# Substitutions in a minibinder for CheW

The target is chemotaxis protein CheW from Lautropia.

Target sequence: MSVTEAVGHAQHAAQTAGTAAPQSAAGSSASSSHLALMVGEDRYLVDLAEAGEIVPVPPSSIQQVPLTRDWFLGVVNVRGALFTVVDLARFMGGSFTPLSKESRLLTMSPALAFNATLVVTRMLGLRNSATMTPLDEKPALDKPWLTELYRDGEGQIWRRLNLSKLVAASAFLMVGR

Starting binder: MASPEEQLESIKRLVRHIINSIRKSNPEDAKEVLEFFKKMLRKYIKDPEVAKRLEEFFKELEQ

Co-folded model of the target and the binder:
Amino acid sequence: MSVTEAVGHAQHAAQTAGTAAPQSAAGSSASSSHLALMVGEDRYLVDLAEAGEIVPVPPSSIQQVPLTRDWFLGVVNVRGALFTVVDLARFMGGSFTPLSKESRLLTMSPALAFNATLVVTRMLGLRNSATMTPLDEKPALDKPWLTELYRDGEGQIWRRLNLSKLVAASAFLMVGR
Amino acid sequence: MASPEEQLESIKRLVRHIINSIRKSNPEDAKEVLEFFKKMLRKYIKDPEVAKRLEEFFKELEQ
Repeated sequence: MSVTEAVGHAQHAAQTAGTAAPQSAAGSSASSSHLALMVGEDRYLVDLAEAGEIVPVPPSSIQQVPLTRDWFLGVVNVRGALFTVVDLARFMGGSFTPLSKESRLLTMSPALAFNATLVVTRMLGLRNSATMTPLDEKPALDKPWLTELYRDGEGQIWRRLNLSKLVAASAFLMVGR
Repeated sequence: MASPEEQLESIKRLVRHIINSIRKSNPEDAKEVLEFFKKMLRKYIKDPEVAKRLEEFFKELEQ
């Protein structure tokens, strides 16, 4: 299933449900709806405008590129276009993501003009950050792509993953070992 | 759907990025990785016109 299909299904269902969206939108902007996902054991929110497709990980189709960082898994063909593949958990200093039935590749939106995909541990659907409490905790200086923290109504911590900042980050762009 | 021209330009942009990023830290590694991409893309690309444009691109990267 592509990110476009997953986003389309969720948006269509929400619109056809006919809930009181105008009232919930009074406290939120168009950018407060996010794609929710797991990287390792942590929860992340990605702006829908920055996300492209969500596809199953094709382990036999990822071409490993020699002499690159271990989090740089290589390149893959997605519908005729070549994309880089980054294990996001490993990139951020954690363990490698197990390639299971739940793991996915998340592509960058074409608007970001960078053909990269991120291996993520699991997709969690959609969340609206306007229903969460932003925390005052400052982002780490060495990870400018993590911009905000939120706590949801169940007490879970969510990290805002800014893909625009990620694809511009030197640490992400420098794939040589 | 991206046109064949857009797909080719997308491939060139990605390979150039990877090669240039590796070259900044290790020029010898960049040479080896370029040979990897040449081998991979030559197997994938069958259209003679596209293959010629790819060979021109590879020569550009070697500069």

Every structure and verdict here reflects a computer's prediction of the interface, and none comes from the bench.

## 1. Asp29Ser

Problem: Suppose we drop the binder mutant Asp29Ser from the panel. Would we miss a better binder?

Solution: No, predicted binding declines. In the binder's second helix, serine lies against target Leu67 just as aspartate does. A negative charge disappears and binder Ile22 loses target Val175, but the contacts give no clear explanation. The starting design remains the incumbent, our best so far.

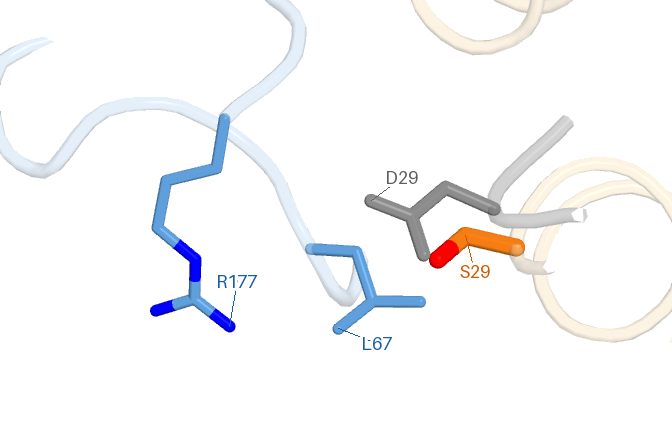
Asp29Ser near target Leu67 and Arg177, with the old side chain gray, the new one orange and target residues blue. Each close-up shows one of several predicted models, with close polar atoms joined by dashes; a bond that most other predictions lack is treated as absent in the text.

## 2. Met1His

Problem: With Met1His in the binder, would the complex be more or less stable?

Solution: About equally stable, by prediction. The binder's terminal methionine only grazes target Arg79, and histidine finds no lasting partner, so there is probably little to lose. The incumbent stays.

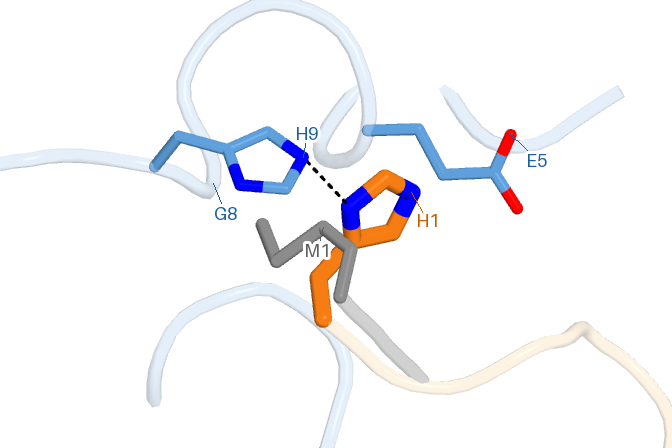
Met1His with target Glu5, Gly8 and His9, the old binder overlaid on the new pose.

## 3. Phe36Trp/Met40Phe

Problem: Does Phe36Trp/Met40Phe improve, impair or maintain binding?

Solution: It is predicted to improve binding, and becomes the incumbent. Both substitutions lie in the binder's second helix. Trp36 keeps phenylalanine's contacts with target Val65 and Pro66 and extends to Gln63 and Gln64. Phe40 keeps methionine's contacts with target Gln63 and Val75 and adds Leu82. Larger rings plausibly cover this mostly nonpolar surface better, though we cannot divide the credit.

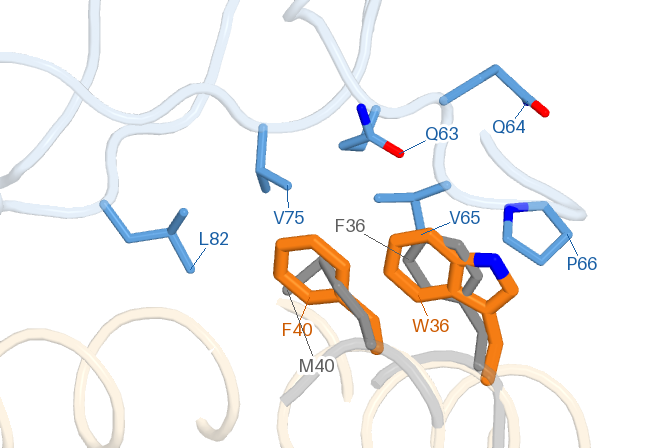
Phe36Trp/Met40Phe against target Gln63, Gln64, Val65, Pro66, Val75 and Leu82.

## 4. Leu14Ile/Tyr44Lys

Problem: Would discarding Leu14Ile/Tyr44Lys cost us a better binder?

Solution: No, it is predicted to bind about the same, so the incumbent stands. In the binder's first helix, Ile14 retains leucine's contacts with target Leu82, Phe83 and Thr84 and adds Asn115. In the second, Lys44 gives up tyrosine's hydrogen bond to target Asn77 and its packing on Asn77 and Leu82. Either these effects offset each other or both are small.

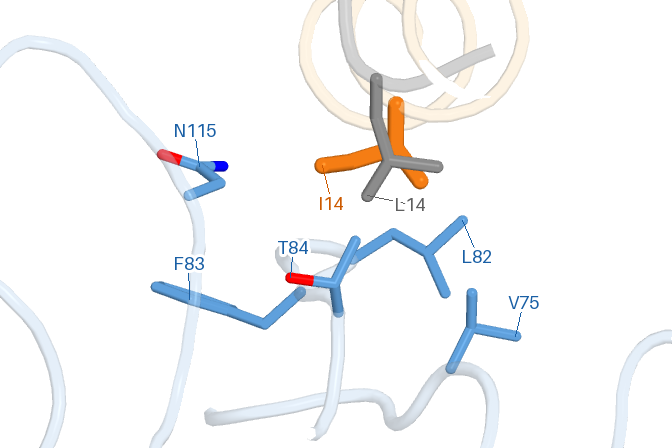
Leu14Ile beside target Leu82, Phe83, Thr84 and Asn115.

## 5. Trp36Leu

Problem: Would Trp36Leu make the complex more or less stable?

Solution: Much less stable in the model, and the incumbent stays. Binder Trp36 spans target Gln63 through Pro66, whereas leucine reaches only Pro66. Since this substitution comes alone, we can infer that hydrophobicity is not enough here: the site seems to need a broad ring.

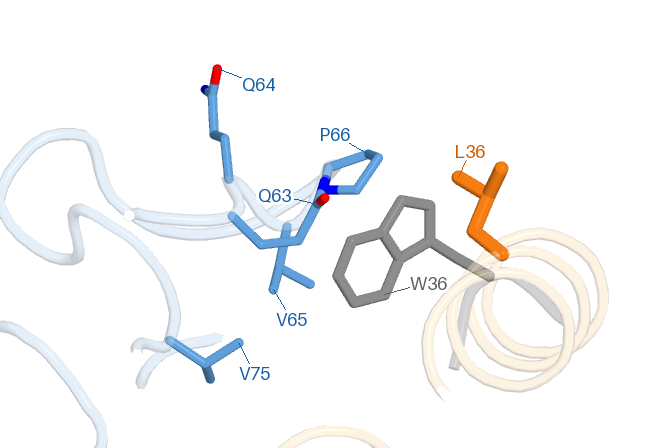
Trp36Leu facing target Gln63 through Pro66.

## 6. Ser25Asp/Trp36Leu

Problem: Estimate how Ser25Asp/Trp36Leu affects binding.

Solution: It is predicted to impair binding severely, so we keep the incumbent. Asp25, late in the binder's first helix, merely brushes target Arg177, as serine does, despite its opposite charge. Binder Leu36 touches target Gln63 and Pro66 but misses Gln64 and Val65. Mutant 5 suggests that losing tryptophan is enough to account for the drop.

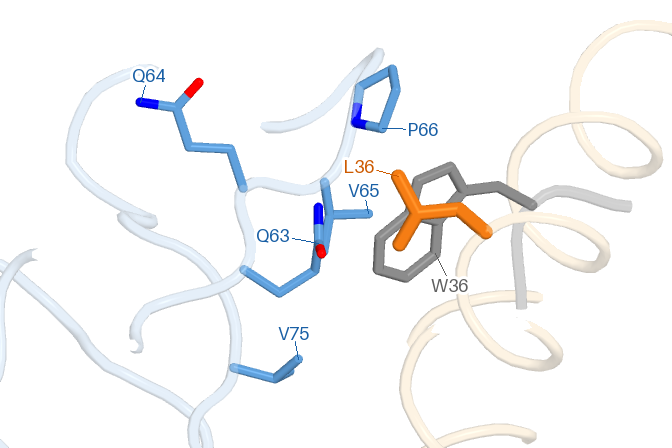
Trp36Leu, from the double mutant, with target Gln63 through Pro66.

## 7. Phe37Leu/Phe40Asn

Problem: If we skip Phe37Leu/Phe40Asn, do we overlook a better binder?

Solution: No, modelled binding is about the same, and the incumbent holds. Binder Leu37 loses phenylalanine's contact with target Val65. Binder Asn40 gives up target Val75 and Leu82 and scarcely reaches Gln63. Meanwhile the binder's N-terminus settles onto target Arg79 and Gly80, which may compensate. These two rings appear more dispensable than Trp36.

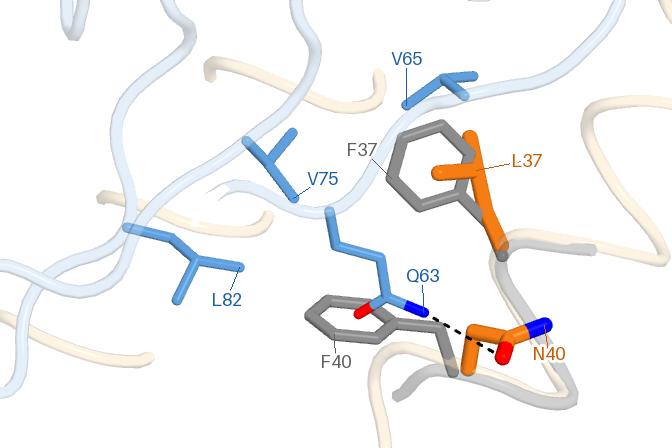
Phe37Leu/Phe40Asn near target Gln63, Val65, Val75 and Leu82.

## 8. Ser25Asp/Tyr44Arg

Problem: What would Ser25Asp/Tyr44Arg do to the stability of the complex?

Solution: Little, according to the prediction, so the incumbent remains. Binder residue 25 trades a glancing contact with target Arg177 for one with Met174. Binder Arg44 only skims target Gln63, abandoning tyrosine's hold on Asn77 and Leu82. As in mutant 4, the tyrosine's hydrogen bond looks expendable.

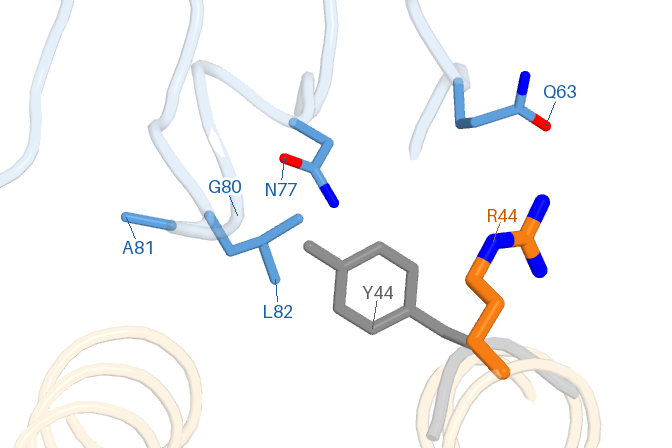
Tyr44Arg near target Gln63, Asn77 and Leu82.

## 9. Ser25Leu

Problem: Should Ser25Leu strengthen, weaken or maintain binding?

Solution: It likely maintains predicted binding, and is not adopted. Where serine hardly meets target Arg177, leucine rests on Met174 and Gly176. However, binder Ile22 loses target Gly176, and binder Asp29 loses a salt bridge to target Arg177. The extra packing may simply replace other contacts.

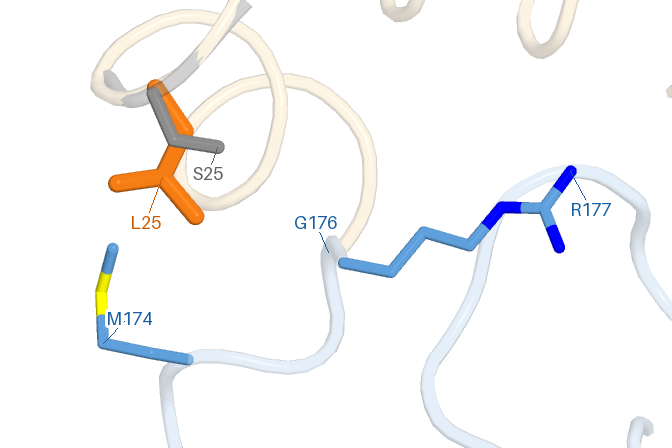
Ser25Leu beside target Met174, Gly176 and Arg177.

## 10. Arg13Glu/Glu32Gln

Problem: Would leaving out Arg13Glu/Glu32Gln mean missing a better binder?

Solution: No, computed binding is much the same, and the incumbent stays. In the binder's first helix, reversing the charge at 13 removes only a faint contact with target Ala113. In the second, Gln32 lies on target Leu67 as glutamate does. Neither original charge seems essential.

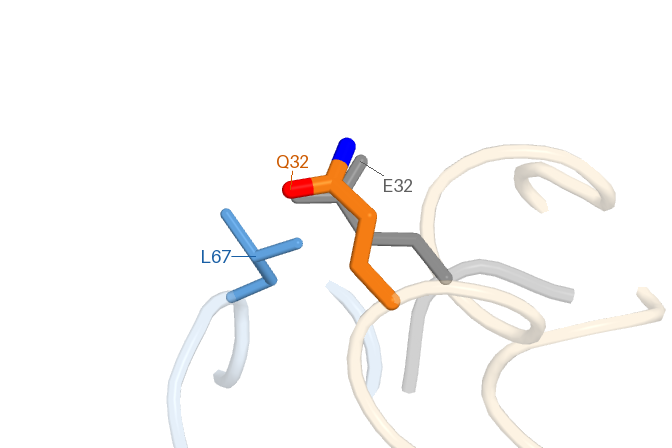
Glu32Gln against target Leu67.

## 11. Leu14Val

Problem: With Leu14Val, is the complex more or less stable?

Solution: More stable, by prediction, making this the new incumbent. Binder Val14 keeps leucine's partners, target Leu82, Phe83 and Thr84. Binder Met1 now packs against target Arg79, while binder Ala2 forms a backbone hydrogen bond with that arginine and touches target Gly80. The shorter side chain may let the first helix sit more snugly, though similar terminal contacts bring no net gain in mutant 7.

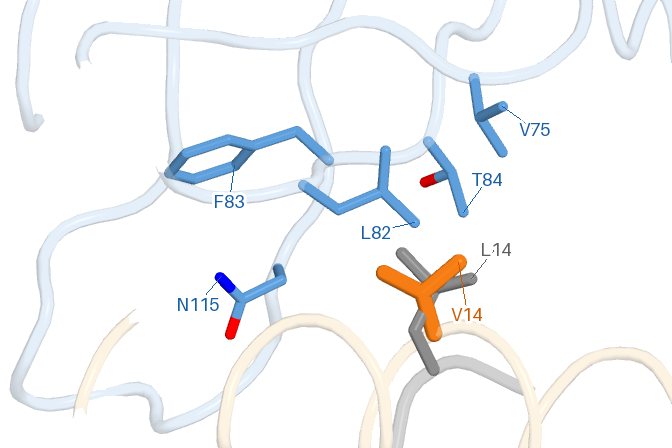
Leu14Val against target Leu82, Phe83 and Thr84.

## 12. Val14Ile/Trp36Arg

Problem: Estimate the effect of Val14Ile/Trp36Arg on binding.

Solution: Predicted binding falls sharply, so the incumbent stands. Binder Ile14 keeps valine's contacts and adds target Asn115. Binder Arg36 retains only Pro66 of the target stretch that tryptophan covers. Arginine is long but charged, and lacks the broad nonpolar face. Given mutant 5, it is the likelier cause, although isoleucine may contribute.

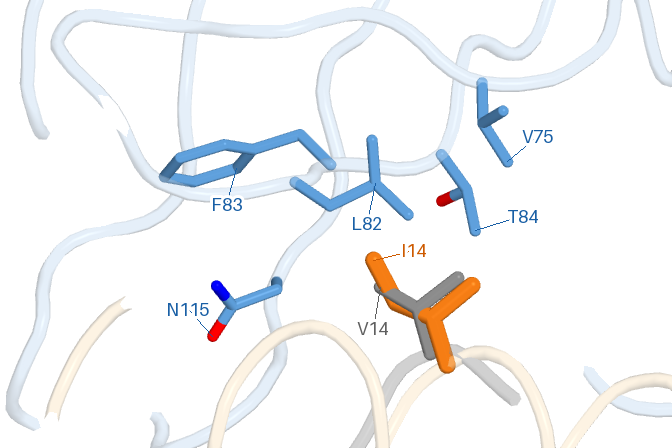
Val14Ile with target Leu82, Phe83, Thr84 and Asn115.

## 13. Glu32Arg

Problem: Say we strike Glu32Arg from the panel. Do we lose a better binder?

Solution: No, it is expected to bind about equally, and the incumbent remains. Binder residue 32 leans on target Leu67 with either charge. Leucine cannot form a salt bridge, so the contact presumably uses the carbon stem that both side chains offer.

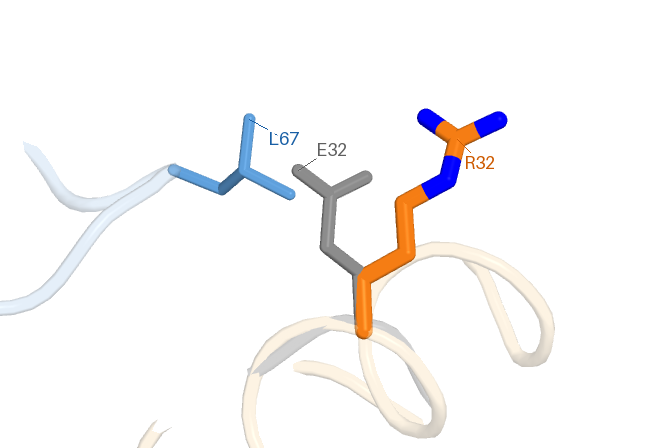
Glu32Arg beside target Leu67.

## 14. Ser10Trp

Problem: Would Ser10Trp stabilize or destabilize the complex?

Solution: It destabilizes the modelled complex, and we keep the incumbent. Ser10, in the binder's first helix, touches target Ala81 and Leu82 and hydrogen-bonds to the Leu82 backbone. Tryptophan contacts target Ala81 and Asn115 but loses that bond, and the binder's N-terminus leaves target Arg79. A small hydroxyl-bearing residue probably fits this close approach better.

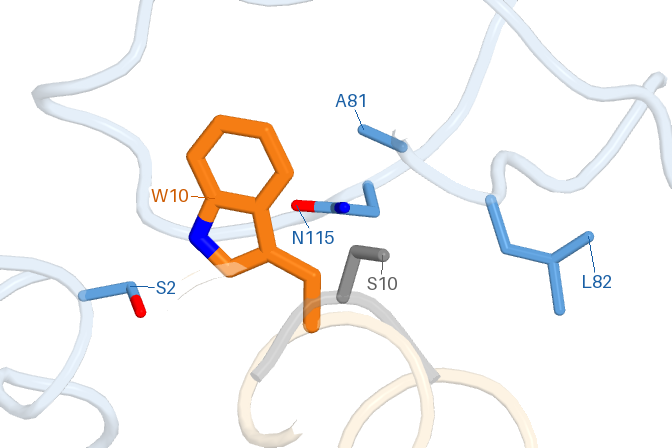
Ser10Trp near target Ala81, Leu82 and Asn115.

## 15. Glu32Asp

Problem: Does Glu32Asp help, hurt or maintain binding?

Solution: It likely maintains predicted binding, leaving the incumbent in place. Shorter than glutamate, binder Asp32 only just reaches target Leu67. With glutamine and arginine also tolerated, this contact appears to matter little.

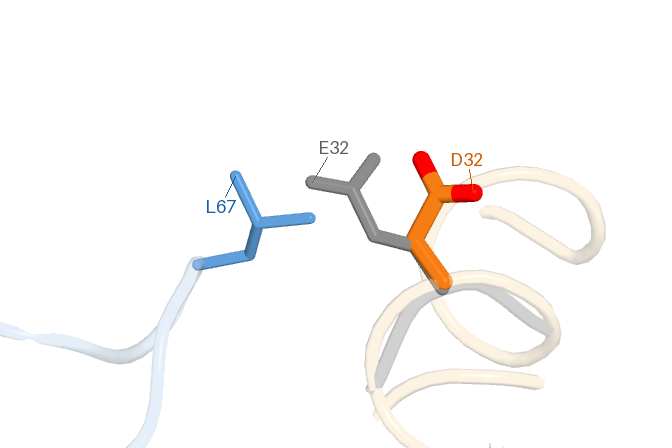
Glu32Asp next to target Leu67.

## 16. Val14Leu/Phe37Arg

Problem: Would setting aside Val14Leu/Phe37Arg forfeit a better binder?

Solution: No, predicted binding is far weaker, and the incumbent holds. Binder Leu14 keeps valine's partners and adds target Phe114, but undoes the favorable substitution of mutant 11. Binder Arg37 loses phenylalanine's packing on target Val65 and Val75, and the binder's N-terminus releases target Arg79 and Gly80. Both substitutions may hurt. Leu37 also loses contact in mutant 7 with no net penalty, so a charge beside these valines may be the added trouble.

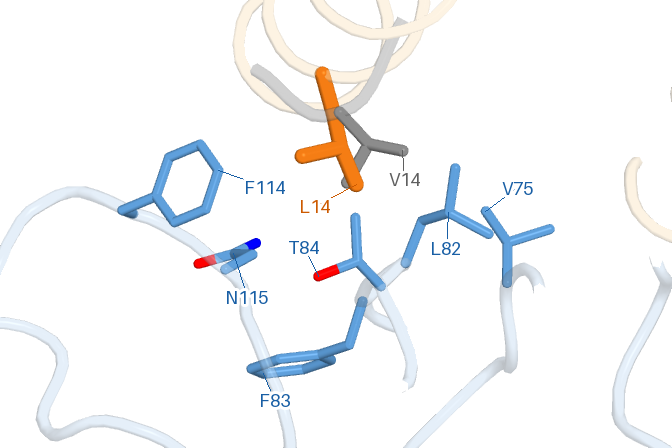
Val14Leu beside target Leu82, Phe83, Thr84 and Phe114.

## 17. Lys24Tyr

Problem: Would Lys24Tyr leave the complex more or less stable?

Solution: About equally stable in the prediction, so it is not carried forward. Late in the binder's first helix, tyrosine packs against target Met174, which lysine only grazes. As with Ser25Leu, extra contact at this edge seems to add little.

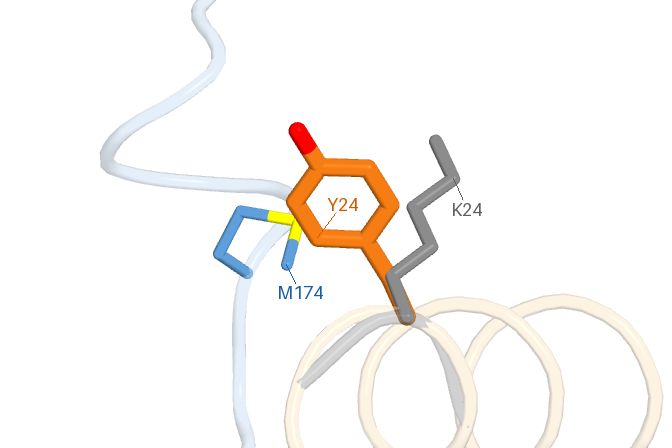
Lys24Tyr against target Met174.

## What CheW wants from a binder

The best design overall is mutant 11, which carries Leu14Val/Phe36Trp/Met40Phe and is predicted to bind better than the start, with a confidently modelled interface.

Final binder: MASPEEQLESIKRVVRHIINSIRKSNPEDAKEVLEWFKKFLRKYIKDPEVAKRLEEFFKELEQ

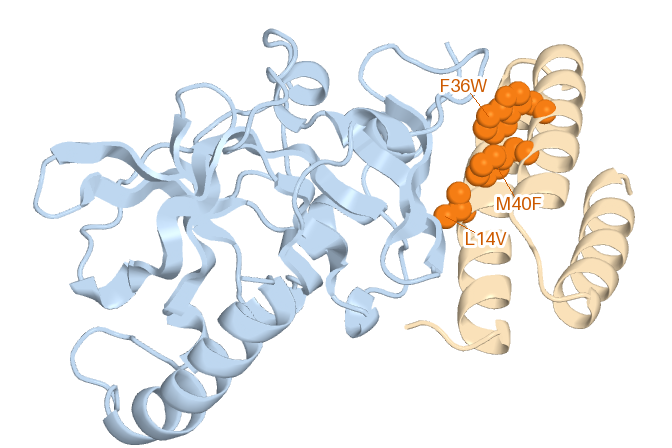
The final complex, with the target pale blue, the binder pale orange and side chains that differ from the start as orange spheres.

Above all, the predictions favor a broad aromatic at binder position 36, with tryptophan covering target Gln63 through Pro66. On the binder's first helix they favor small residues: valine at 14 against target Leu82 to Thr84, and serine at 10 bonding to the target's Leu82 backbone. Binder His17, Ile18, Ser21 and Val33 also line the interface but are untested.

The predictions support keeping binder Asp29 and a nonpolar residue at 37, facing target Val65 and Val75. Binder Phe40 packs well but may be replaceable, and positions 1, 13, 24, 25, 32 and 44 tolerate the substitutions tried. The predictions argue against leucine at 36, tryptophan at 10, serine at 29 and, on the evidence of double mutants, arginine at 36 or 37.